Target, the HTH-type transcriptional repressor YvoA from Eubacteriales: MRAVQFFASIPIYLQVMGDMKRDMAAGALPAGGRVDSVRALAARYGINLNTMQRACAELEREGLLVTRRGIGSFVTEDRERLEALREEMARGLAQAYLEGMAGLGFGRAEAEARLKREGEE

Starting nanobody, numbered sequentially along its chain: EVQLLESGGGEVQPGGSLRLSCAASGFTLGDWLMSWYRQAPGKQREWVSHITPEGVIDYAESVKGRFTISRDNAKNTLYLQMSSLRAEDTAVYYCARFHVYFIGLAPVWGQGTLVTVKP

Computed backbone of the complex, before any changes:
Amino acid sequence: MRAVQFFASIPIYLQVMGDMKRDMAAGALPAGGRVDSVRALAARYGINLNTMQRACAELEREGLLVTRRGIGSFVTEDRERLEALREEMARGLAQAYLEGMAGLGFGRAEAEARLKREGEE
Amino acid sequence: EVQLLESGGGEVQPGGSLRLSCAASGFTLGDWLMSWYRQAPGKQREWVSHITPEGVIDYAESVKGRFTISRDNAKNTLYLQMSSLRAEDTAVYYCARFHVYFIGLAPVWGQGTLVTVKP
């Protein structure tokens, strides 16, 4: 069970959704794969059932979870949607990096060069 | 550069209404988790409301039914419509941007706008 630390001032259901989306994008929750019950997920995250239900309901609204009545919940089989999710995450990380470096006075070229230096350490 | 600028604060009587605005620059507002927070004198900053890129909206229980968050992506602006204002709503209100998938990654905050509800 992976430990998840929650930020106190941000609603927990959003943080759980983000964690599950990262697992979907990384393939730890594979396309078409079965997802644990809401009760089992709530226990794994250490959160109450209502919060977990909210997170799963929102993921269904976004088309990332599919509930098959009497069978269980599954990650979407829509691989294009999952790849789009992965690309959204990558773009956000890159933008946050460039914004942070610009805030320190580095231009784009220096930000790119610094990434290369970090890989050499 | 990334900036958030709040406006629309002021003095109001109990039961009154105000609309706060948060102008975003340097990024596309609709791609991020956008939130309103407030801080009353001598108290900790508290969450008020948020809207996700997907349009998921939520409110703190203390403001539910009285406050409405919205955004205008064409104007790159976040709003908080406040109605039925009470003395306990007096605070500096902050606009905040969070990374949708990596919430702990350096948030961006505005400077705040003061809302005063007269006793």
């Amino acid at each position: 069970m992976r430990a998840v630390q929650f930020f106190a001032s941000i609603p927990i259901y959003l943080q759980v959704m983000g964690d599950m989306k990262r697992d979907m994008a990384a393939g730890a929750l594979p396309a078409g794969g079965r997802v644990d019950s809401v009760r089992a997920l709530a226990a794994r995250y250490g959160i109450n059932l209502n919060t977990m239900q909210r997170a799963c309901a929102e993921l269904e609204r976004e088309g990332l979870l599919v509930t098959r009545r009497g069978i269980g919940s599954f990650v979407t089989e829509d691989r294009e949607r999952l790849e789009a999710l992965r690309e959204e995450m990558a773009r956000g990380l890159a933008q946050a990096y460039l914004e942070g470096m610009a805030g320190l006075g580095f231009g784009r070229a220096e930000a790119e060069a610094r990434l290369k230096r970090e890989g050499e350490e | 550069e990334v900036q958030l600028l709040e406006s629309g604060g002021g003095e109001v009587q109990p039961g009154g209404s105000l609309r706060l605005s948060c102008a975003a620059s340097g990024f596309t507002l609709g791609d991020w988790l956008m939130s309103w927070y407030r801080q009353a004198p001598g108290k900790q900053r508290e969450w008020v409301s948020h809207i996700t890129p997907e349009g998921v909206i939520d409110y703190a229980e203390s403001v539910k039914g009285r406050f409405t968050i919205s955004r205008d992506n064409a104007k790159n602006t976040l709003y908080l419509q406040m109605s039925s204002l009470r003395a306990e709503d007096t605070a500096v209100y902050y606009c905040a941007r969070f990374h949708v998938y990596f919430i702990g990654l350096a948030p961006v905050w505005g400077q705040g706008t003061l809302v005063t509800v007269k006793p």

All structures, and the direction of every change in binding, are computed predictions that no measurement has confirmed.

## Step 1: positions 99 and 102

In the binder's CDR3, histidine 99 changes to glutamine and phenylalanine 102 to aspartate. His99 hydrogen-bonds to the backbone of target Gly92, and Phe102 rests against target Arg22, Met89 and Leu93. The predicted effect is strongly negative, so the starting design stays. No reliable binding pose emerges. Placing a charge against methionine and leucine is a plausible cause, though neither edit is tested alone.

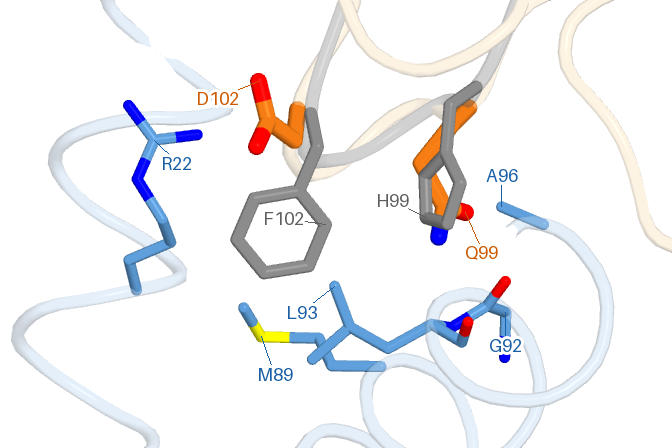
Histidine 99 to glutamine and phenylalanine 102 to aspartate, with old side chains gray, new ones orange, and target Arg22, Met89, Gly92 and Leu93 blue. Throughout, dashed lines are the polar contacts of just the one model drawn; the discussion ignores those that don't recur across predictions.

## Step 2: positions 33 and 98

Binder leucine 33, which contacts target Leu14, changes to valine, and phenylalanine 98, which contacts target Ile10, to tyrosine. The pair is predicted to be neutral and is not kept. The shorter Val33 hardly reaches Leu14, while Tyr98 touches both Ile10 and Leu14, so one contact may compensate for the other.

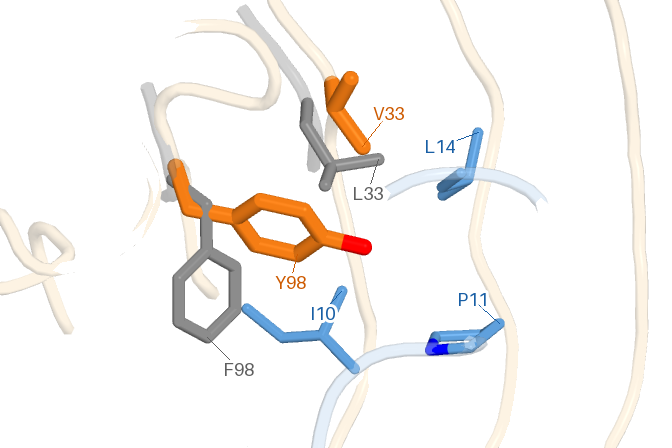
Leucine 33 to valine and phenylalanine 98 to tyrosine, near target Ile10, Pro11 and Leu14.

## Step 3: positions 98 and 103

The binder edits are phenylalanine 98 to tyrosine and isoleucine 103 to tyrosine. Both old residues touch target Ile10, and Ile103 also meets target Gln15. Predicted binding is about the same, and the starting design stays. Tyr103 adds target Phe7 and Leu14 to its contacts, while binder His99 shifts its packing from target Gly92 to Ala96. The wider contact brings no evident gain.

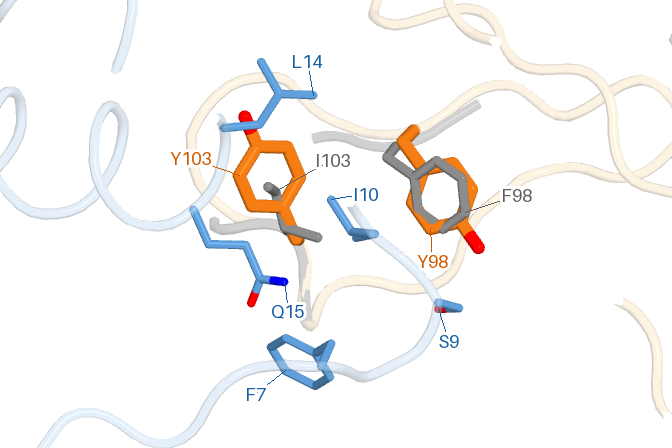
Phenylalanine 98 and isoleucine 103 to tyrosine, near target Phe7, Ile10, Leu14 and Gln15.

## Step 4: positions 101 and 103

Binder tyrosine 101 changes to tryptophan, and isoleucine 103, beside target Ile10 and Gln15, to asparagine. Tyr101 lies against target Lys21, Leu85, Glu88 and Met89, hydrogen-bonding to Glu88 and, through its backbone, to target Arg22. The variant is predicted to bind worse and is dropped. Its pose is uncertain. Tryptophan may be too bulky for this site, but the asparagine could also contribute.

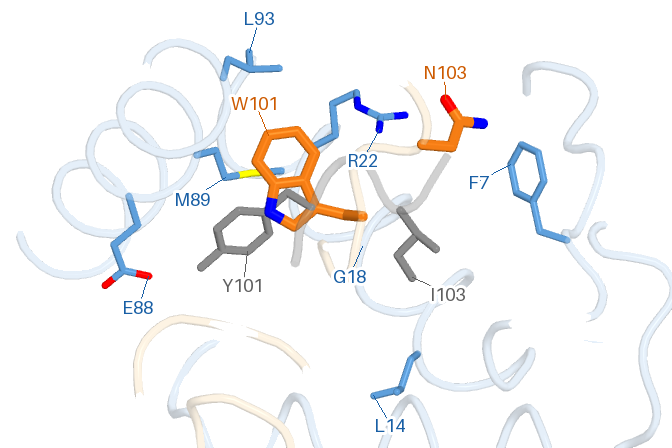
Tyrosine 101 to tryptophan and isoleucine 103 to asparagine, near target Phe7, Arg22, Glu88 and Met89.

## Step 5: positions 31 and 99

Binder aspartate 31 and histidine 99 both change to asparagine. Asp31, in CDR1, has no consistent target contact, while His99 touches and hydrogen-bonds to target Gly92. The pair is predicted to be beneficial and gives the best design so far. Asn31 also lacks a steady partner, and Asn99 only grazes Gly92. The contacts do not explain the gain.

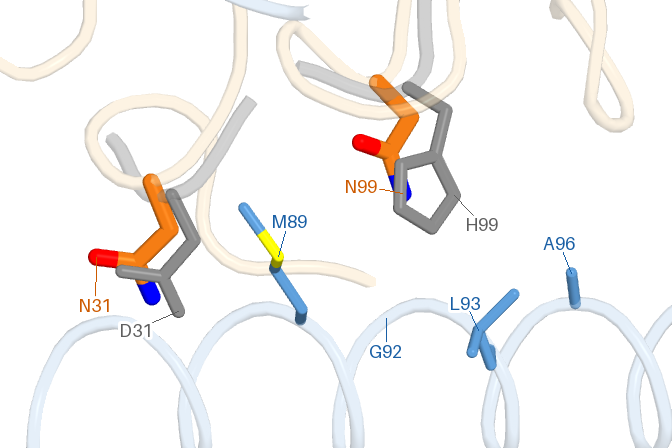
Aspartate 31 and histidine 99 to asparagine, with target Met89, Gly92, Leu93 and Ala96.

## Step 6: positions 54, 101 and 104

Binder glutamate 54 changes to arginine, tyrosine 101 to lysine and glycine 104 to arginine. Glu54, in CDR2, sits against the like-charged target Glu62, Tyr101 occupies the site around target Leu85 and Met89, and Gly104 skims target Phe7. The predicted effect is strongly negative, and the edits are dropped. The binder cannot be placed with confidence. Lys101 removes a ring and may bring positive charge too near target Lys21 and Arg22.

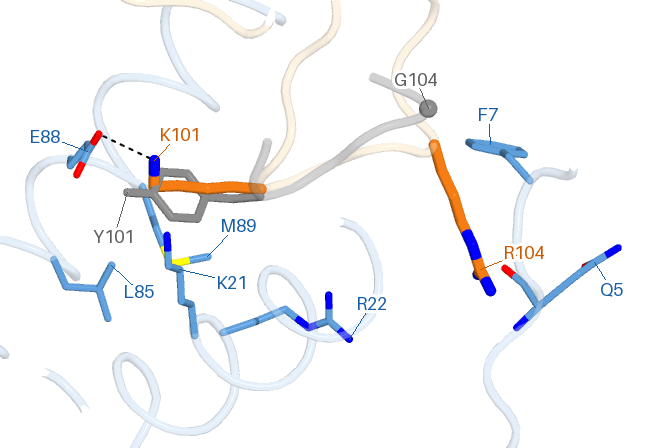
Tyrosine 101 to lysine and glycine 104 to arginine, near target Phe7, Lys21, Arg22 and Glu88.

## Step 7: positions 97, 100 and 104

In the binder's CDR3, arginine 97 changes to tyrosine, valine 100 to isoleucine and glycine 104 to glutamine. Arg97 forms a salt bridge with target Glu99, while the others brush target Gly18 and Phe7, respectively. The set is predicted to be strongly deleterious and is discarded. Ile100 gains target Leu14 and Gln15, but Tyr97 scarcely reaches Glu99, and binder His50, Val56 and Leu105 each lose some packing. The missing salt bridge is a likely contributor.

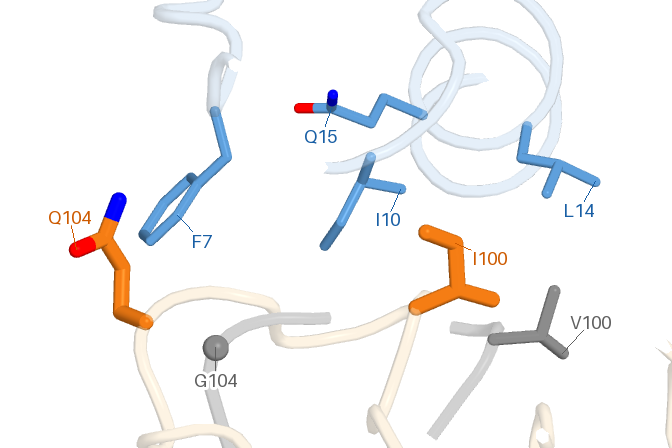
Valine 100 to isoleucine and glycine 104 to glutamine, near target Phe7, Ile10, Leu14 and Gln15.

## Step 8: positions 26 and 32

In the binder's CDR1, glycine 26 changes to histidine and tryptophan 32 to tyrosine. Trp32 leans on target Gln95, which Gly26 only grazes. This variant is predicted to bind better and becomes the best design so far. Both new residues touch Gln95 lightly, and Tyr32 also brushes target Glu99. Such faint contacts leave the improvement unexplained.

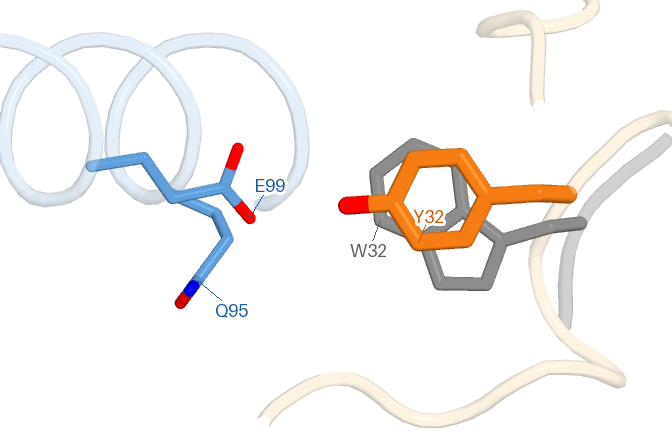
Tryptophan 32 to tyrosine, near target Gln95 and Glu99.

## Step 9: positions 56 and 103

Binder valine 56, against target Glu58, changes to threonine, and isoleucine 103, now against target Phe7 and Ile10, to asparagine. The predicted effect is neutral, and neither edit is kept. Thr56 hydrogen-bonds to Glu58, while Asn103 retains only Ile10. A polar gain may offset a hydrophobic loss, or both may matter little.

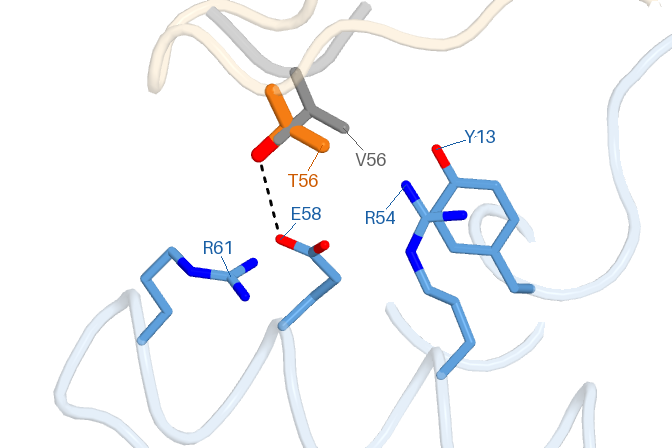
Valine 56 to threonine, near target Tyr13, Arg54, Glu58 and Arg61.

## Step 10: positions 54, 103 and 104

Binder glutamate 54 changes to serine, isoleucine 103 to asparagine and glycine 104 to aspartate. Glu54 lies near target Glu62 and Glu88, Ile103 contacts target Phe7 and Ile10, and Gly104 just reaches Phe7. The combination is predicted to be deleterious and is dropped. Ser54 hydrogen-bonds to Glu62, Asn103 keeps both neighbours and Asp104 meets Phe7, but binder Leu105 loses target Leu93. Polar groups may suit the Phe7 patch poorly, or the loop may need glycine's flexibility.

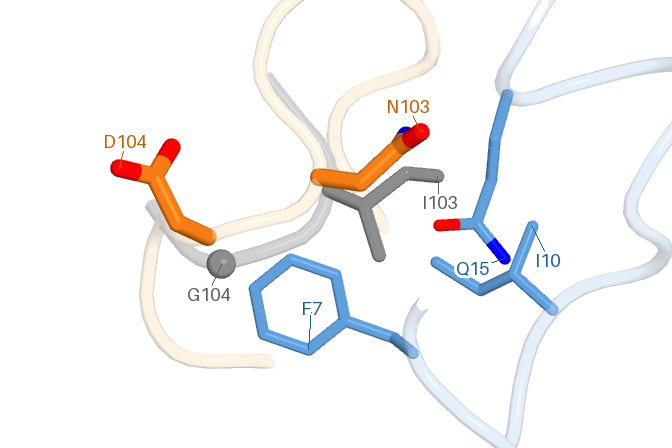
Isoleucine 103 to asparagine and glycine 104 to aspartate, near target Phe7, Ile10 and Gln15.

## Step 11: positions 98 and 101

Binder phenylalanine 98, on target Ile10, changes to glutamine, and tyrosine 101, on target Lys21, Leu85, Glu88 and Met89, to glutamate. The variant is predicted to bind far worse and is set aside. No dependable pose is found. Losing both rings probably costs hydrophobic packing, and Glu101 may also repel Glu88.

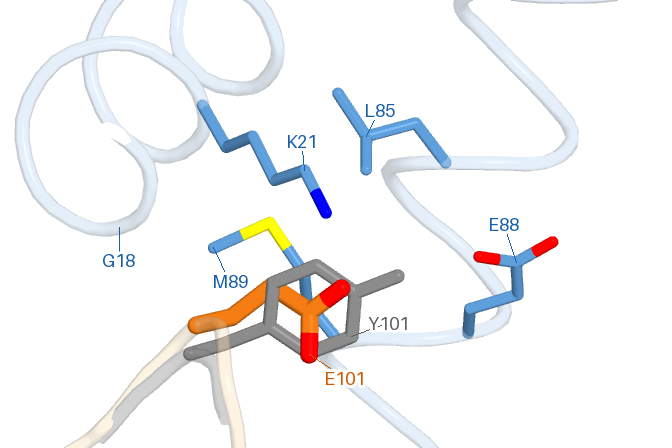
Tyrosine 101 to glutamate, near target Lys21, Leu85, Glu88 and Met89.

## Step 12: positions 32 and 101

The binder edits are tyrosine 32 to histidine and tyrosine 101 to leucine. Tyr32 lightly touches target Gln95 and Glu99, while Tyr101 sits by target Leu85 and Met89, hydrogen-bonded to Glu88. The predicted effect is strongly negative, so both tyrosines stay. His32 grazes only Gln95, and binder Thr52 loses target Leu14. Leu101 keeps the same neighbours and backbone hydrogen bond but lacks the bond to Glu88. Its branched side chain may fill the site less well than a flat ring.

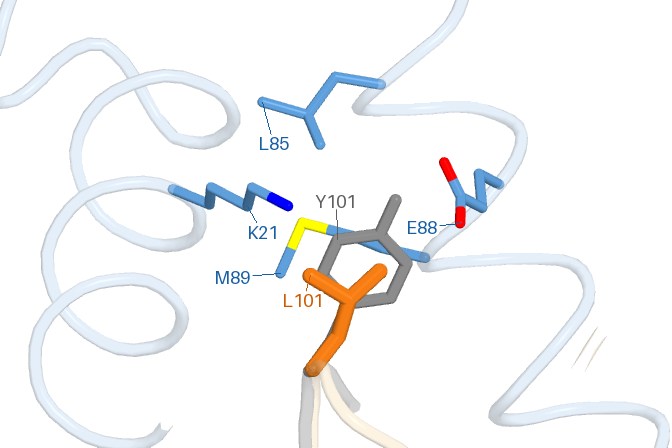
Tyrosine 101 to leucine, near target Lys21, Leu85, Glu88 and Met89.

## Step 13: positions 52 and 99

Binder threonine 52, against target Leu14, changes to tryptophan, and asparagine 99, in faint contact with target Gly92, returns to histidine. The pair is predicted to be strongly deleterious and is dropped. The pose is too uncertain to read. Tryptophan may crowd Leu14, and the reversion may undo some of the gain from step 5.

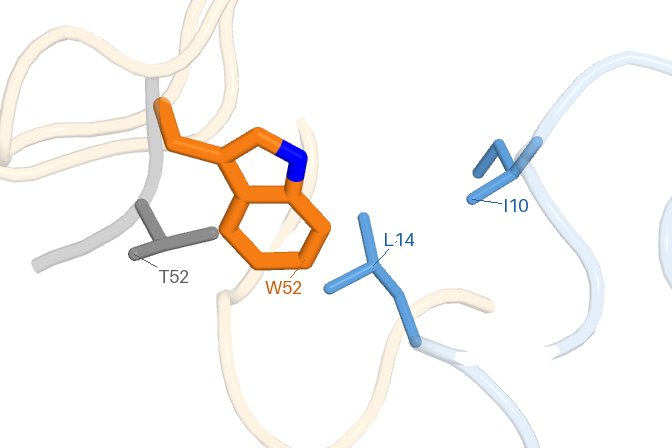
Threonine 52 to tryptophan, near target Ile10 and Leu14.

## Step 14: positions 54, 101 and 104

Binder glutamate 54 changes to arginine, tyrosine 101 to leucine and glycine 104 to asparagine. Glu54 faces target Glu62 and Glu88, Tyr101 bonds to that same Glu88, and Gly104 skims target Phe7. The design is predicted to bind worse and is not kept. Binder Arg54 touches Glu62 but lies near the positive target Arg81, and Asn104 still only skims Phe7. Leu101 again keeps the tyrosine's neighbours without the Glu88 bond. Together with step 12, this suggests that leucine is a poor substitute for the ring.

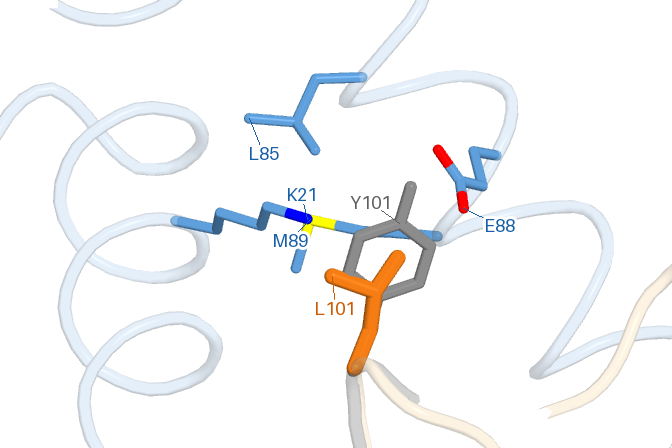
Tyrosine 101 to leucine, among target Lys21, Leu85, Glu88 and Met89.

## Step 15: positions 58, 99 and 102

Binder aspartate 58 changes to serine, asparagine 99 to serine and phenylalanine 102 to tyrosine. Asp58 forms a salt bridge with target Arg54, Asn99 grazes target Gly92, and Phe102 contacts target Arg22, Met89 and Leu93. The predicted effect is strongly negative, and the edits are discarded. The binder adopts a different pose, with Ser58 hydrogen-bonded to target Glu58 and Arg61, and no lasting contact from Ser99 or Tyr102. The lost salt bridge or a hydroxyl in a largely hydrophobic site could be responsible.

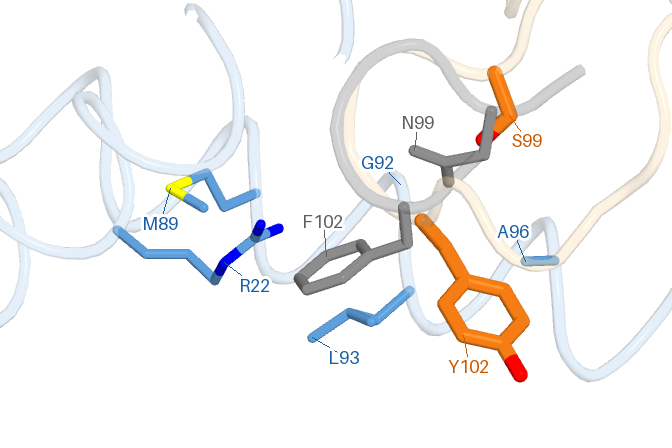
Asparagine 99 to serine and phenylalanine 102 to tyrosine, with target Arg22, Met89, Gly92 and Leu93.

## Step 16: positions 54 and 101

Binder glutamate 54, near target Glu62 and Glu88, changes to alanine, and tyrosine 101, in the site around target Leu85 and Met89, to aspartate. Predicted binding is far worse, so the best design so far stands. No trustworthy pose results. Any relief of repulsion at position 54 is probably outweighed by replacing the ring with a short acid beside Glu88.

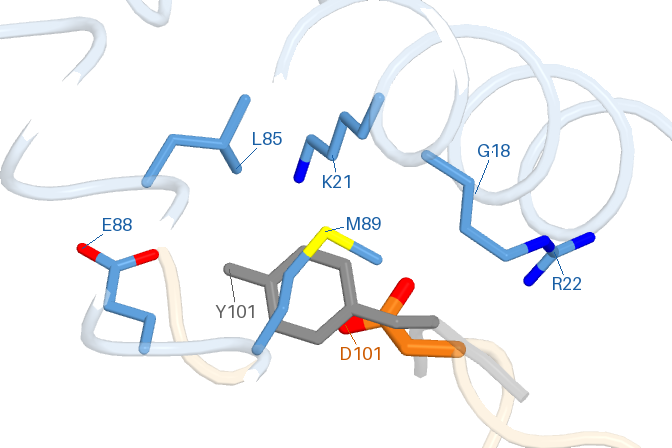
Tyrosine 101 to aspartate, near target Lys21, Arg22, Leu85, Glu88 and Met89.

## Step 17: positions 54, 56 and 101

Binder glutamate 54 changes to arginine, valine 56 to threonine and tyrosine 101 to phenylalanine. Glu54 sits by target Glu62 and Glu88, Val56 touches target Glu58, and Tyr101 hydrogen-bonds to Glu88. The set is predicted to be beneficial and gives the best design so far.

Binder Arg54 forms a salt bridge with Glu88, although target Arg81 is close, and Thr56 hydrogen-bonds to target Glu58 and Arg61. Phe101 preserves the ring's packing and the backbone bond to target Arg22, so the hydroxyl appears dispensable here. Its removal may free Glu88 for the arginine. Arg54 and Thr56 each appear earlier without a net gain, and no single edit can take the credit.

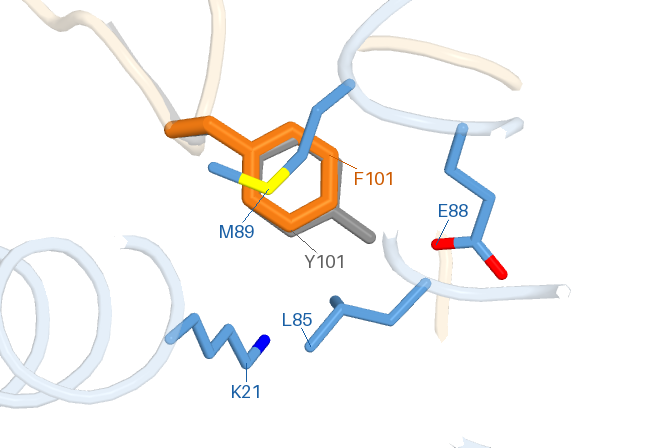
Tyrosine 101 to phenylalanine, near target Lys21, Leu85, Glu88 and Met89.

## Step 18: positions 58 and 102

Binder aspartate 58, paired with target Arg54, changes to tyrosine, and phenylalanine 102, against target Arg22, Met89 and Leu93, to serine. The variant is predicted to bind far worse and is dropped. Its placement on the target is unresolved. The likely cost is the salt bridge, the aromatic packing or both.

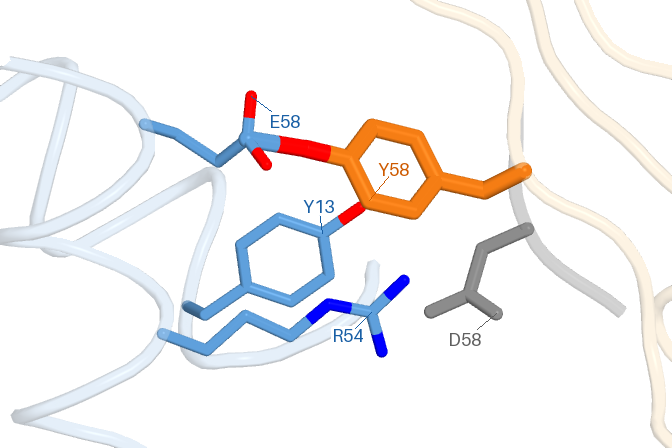
Aspartate 58 to tyrosine, near target Tyr13, Arg54 and Glu58.

## The resulting design

The overall best design carries the edits from steps 5, 8 and 17, and is predicted to bind far better than the start.

Its sequence: EVQLLESGGGEVQPGGSLRLSCAASHFTLGNYLMSWYRQAPGKQREWVSHITPRGTIDYAESVKGRFTISRDNAKNTLYLQMSSLRAEDTAVYYCARFNVFFIGLAPVWGQGTLVTVKP

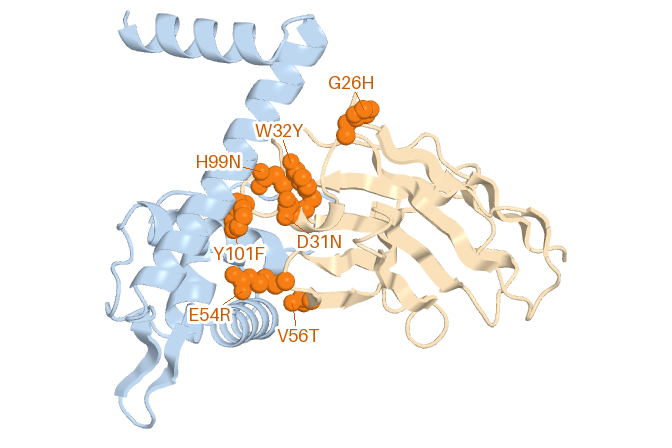
The whole final complex, with the target pale blue, the binder pale orange and side chains that differ from the start as orange spheres.

## What this target wants

The predictions favor aromatic rings in the binder's CDR3: Phe101 against target Lys21, Leu85, Glu88 and Met89, and Phe102 against target Arg22, Met89 and Leu93. Tyrosine also serves at 101, and either ring suits position 98, on target Ile10. Position 103 appears more tolerant.

Around these, the predictions favor complementary charges and hydrogen bonds. Binder Asp58 pairs with target Arg54, binder Arg97 with target Glu99, binder Arg54 with target Glu88, and binder Thr56 with target Glu58 and Arg61. Binder Tyr37, Trp47 and His50 contact the target stretch from Ser9 to Leu14, though no edit tests them. Binder His26 with Tyr32, and Asn31 with Asn99, are favored as pairs for reasons the contacts do not reveal.

The predictions disfavor designs with a charge, leucine or tryptophan at binder position 101, a more polar residue at 102, tryptophan at 52, a replacement for Gly104, or a lost salt bridge at 58 or 97. Each of these comes with other edits, so its individual cost remains an inference.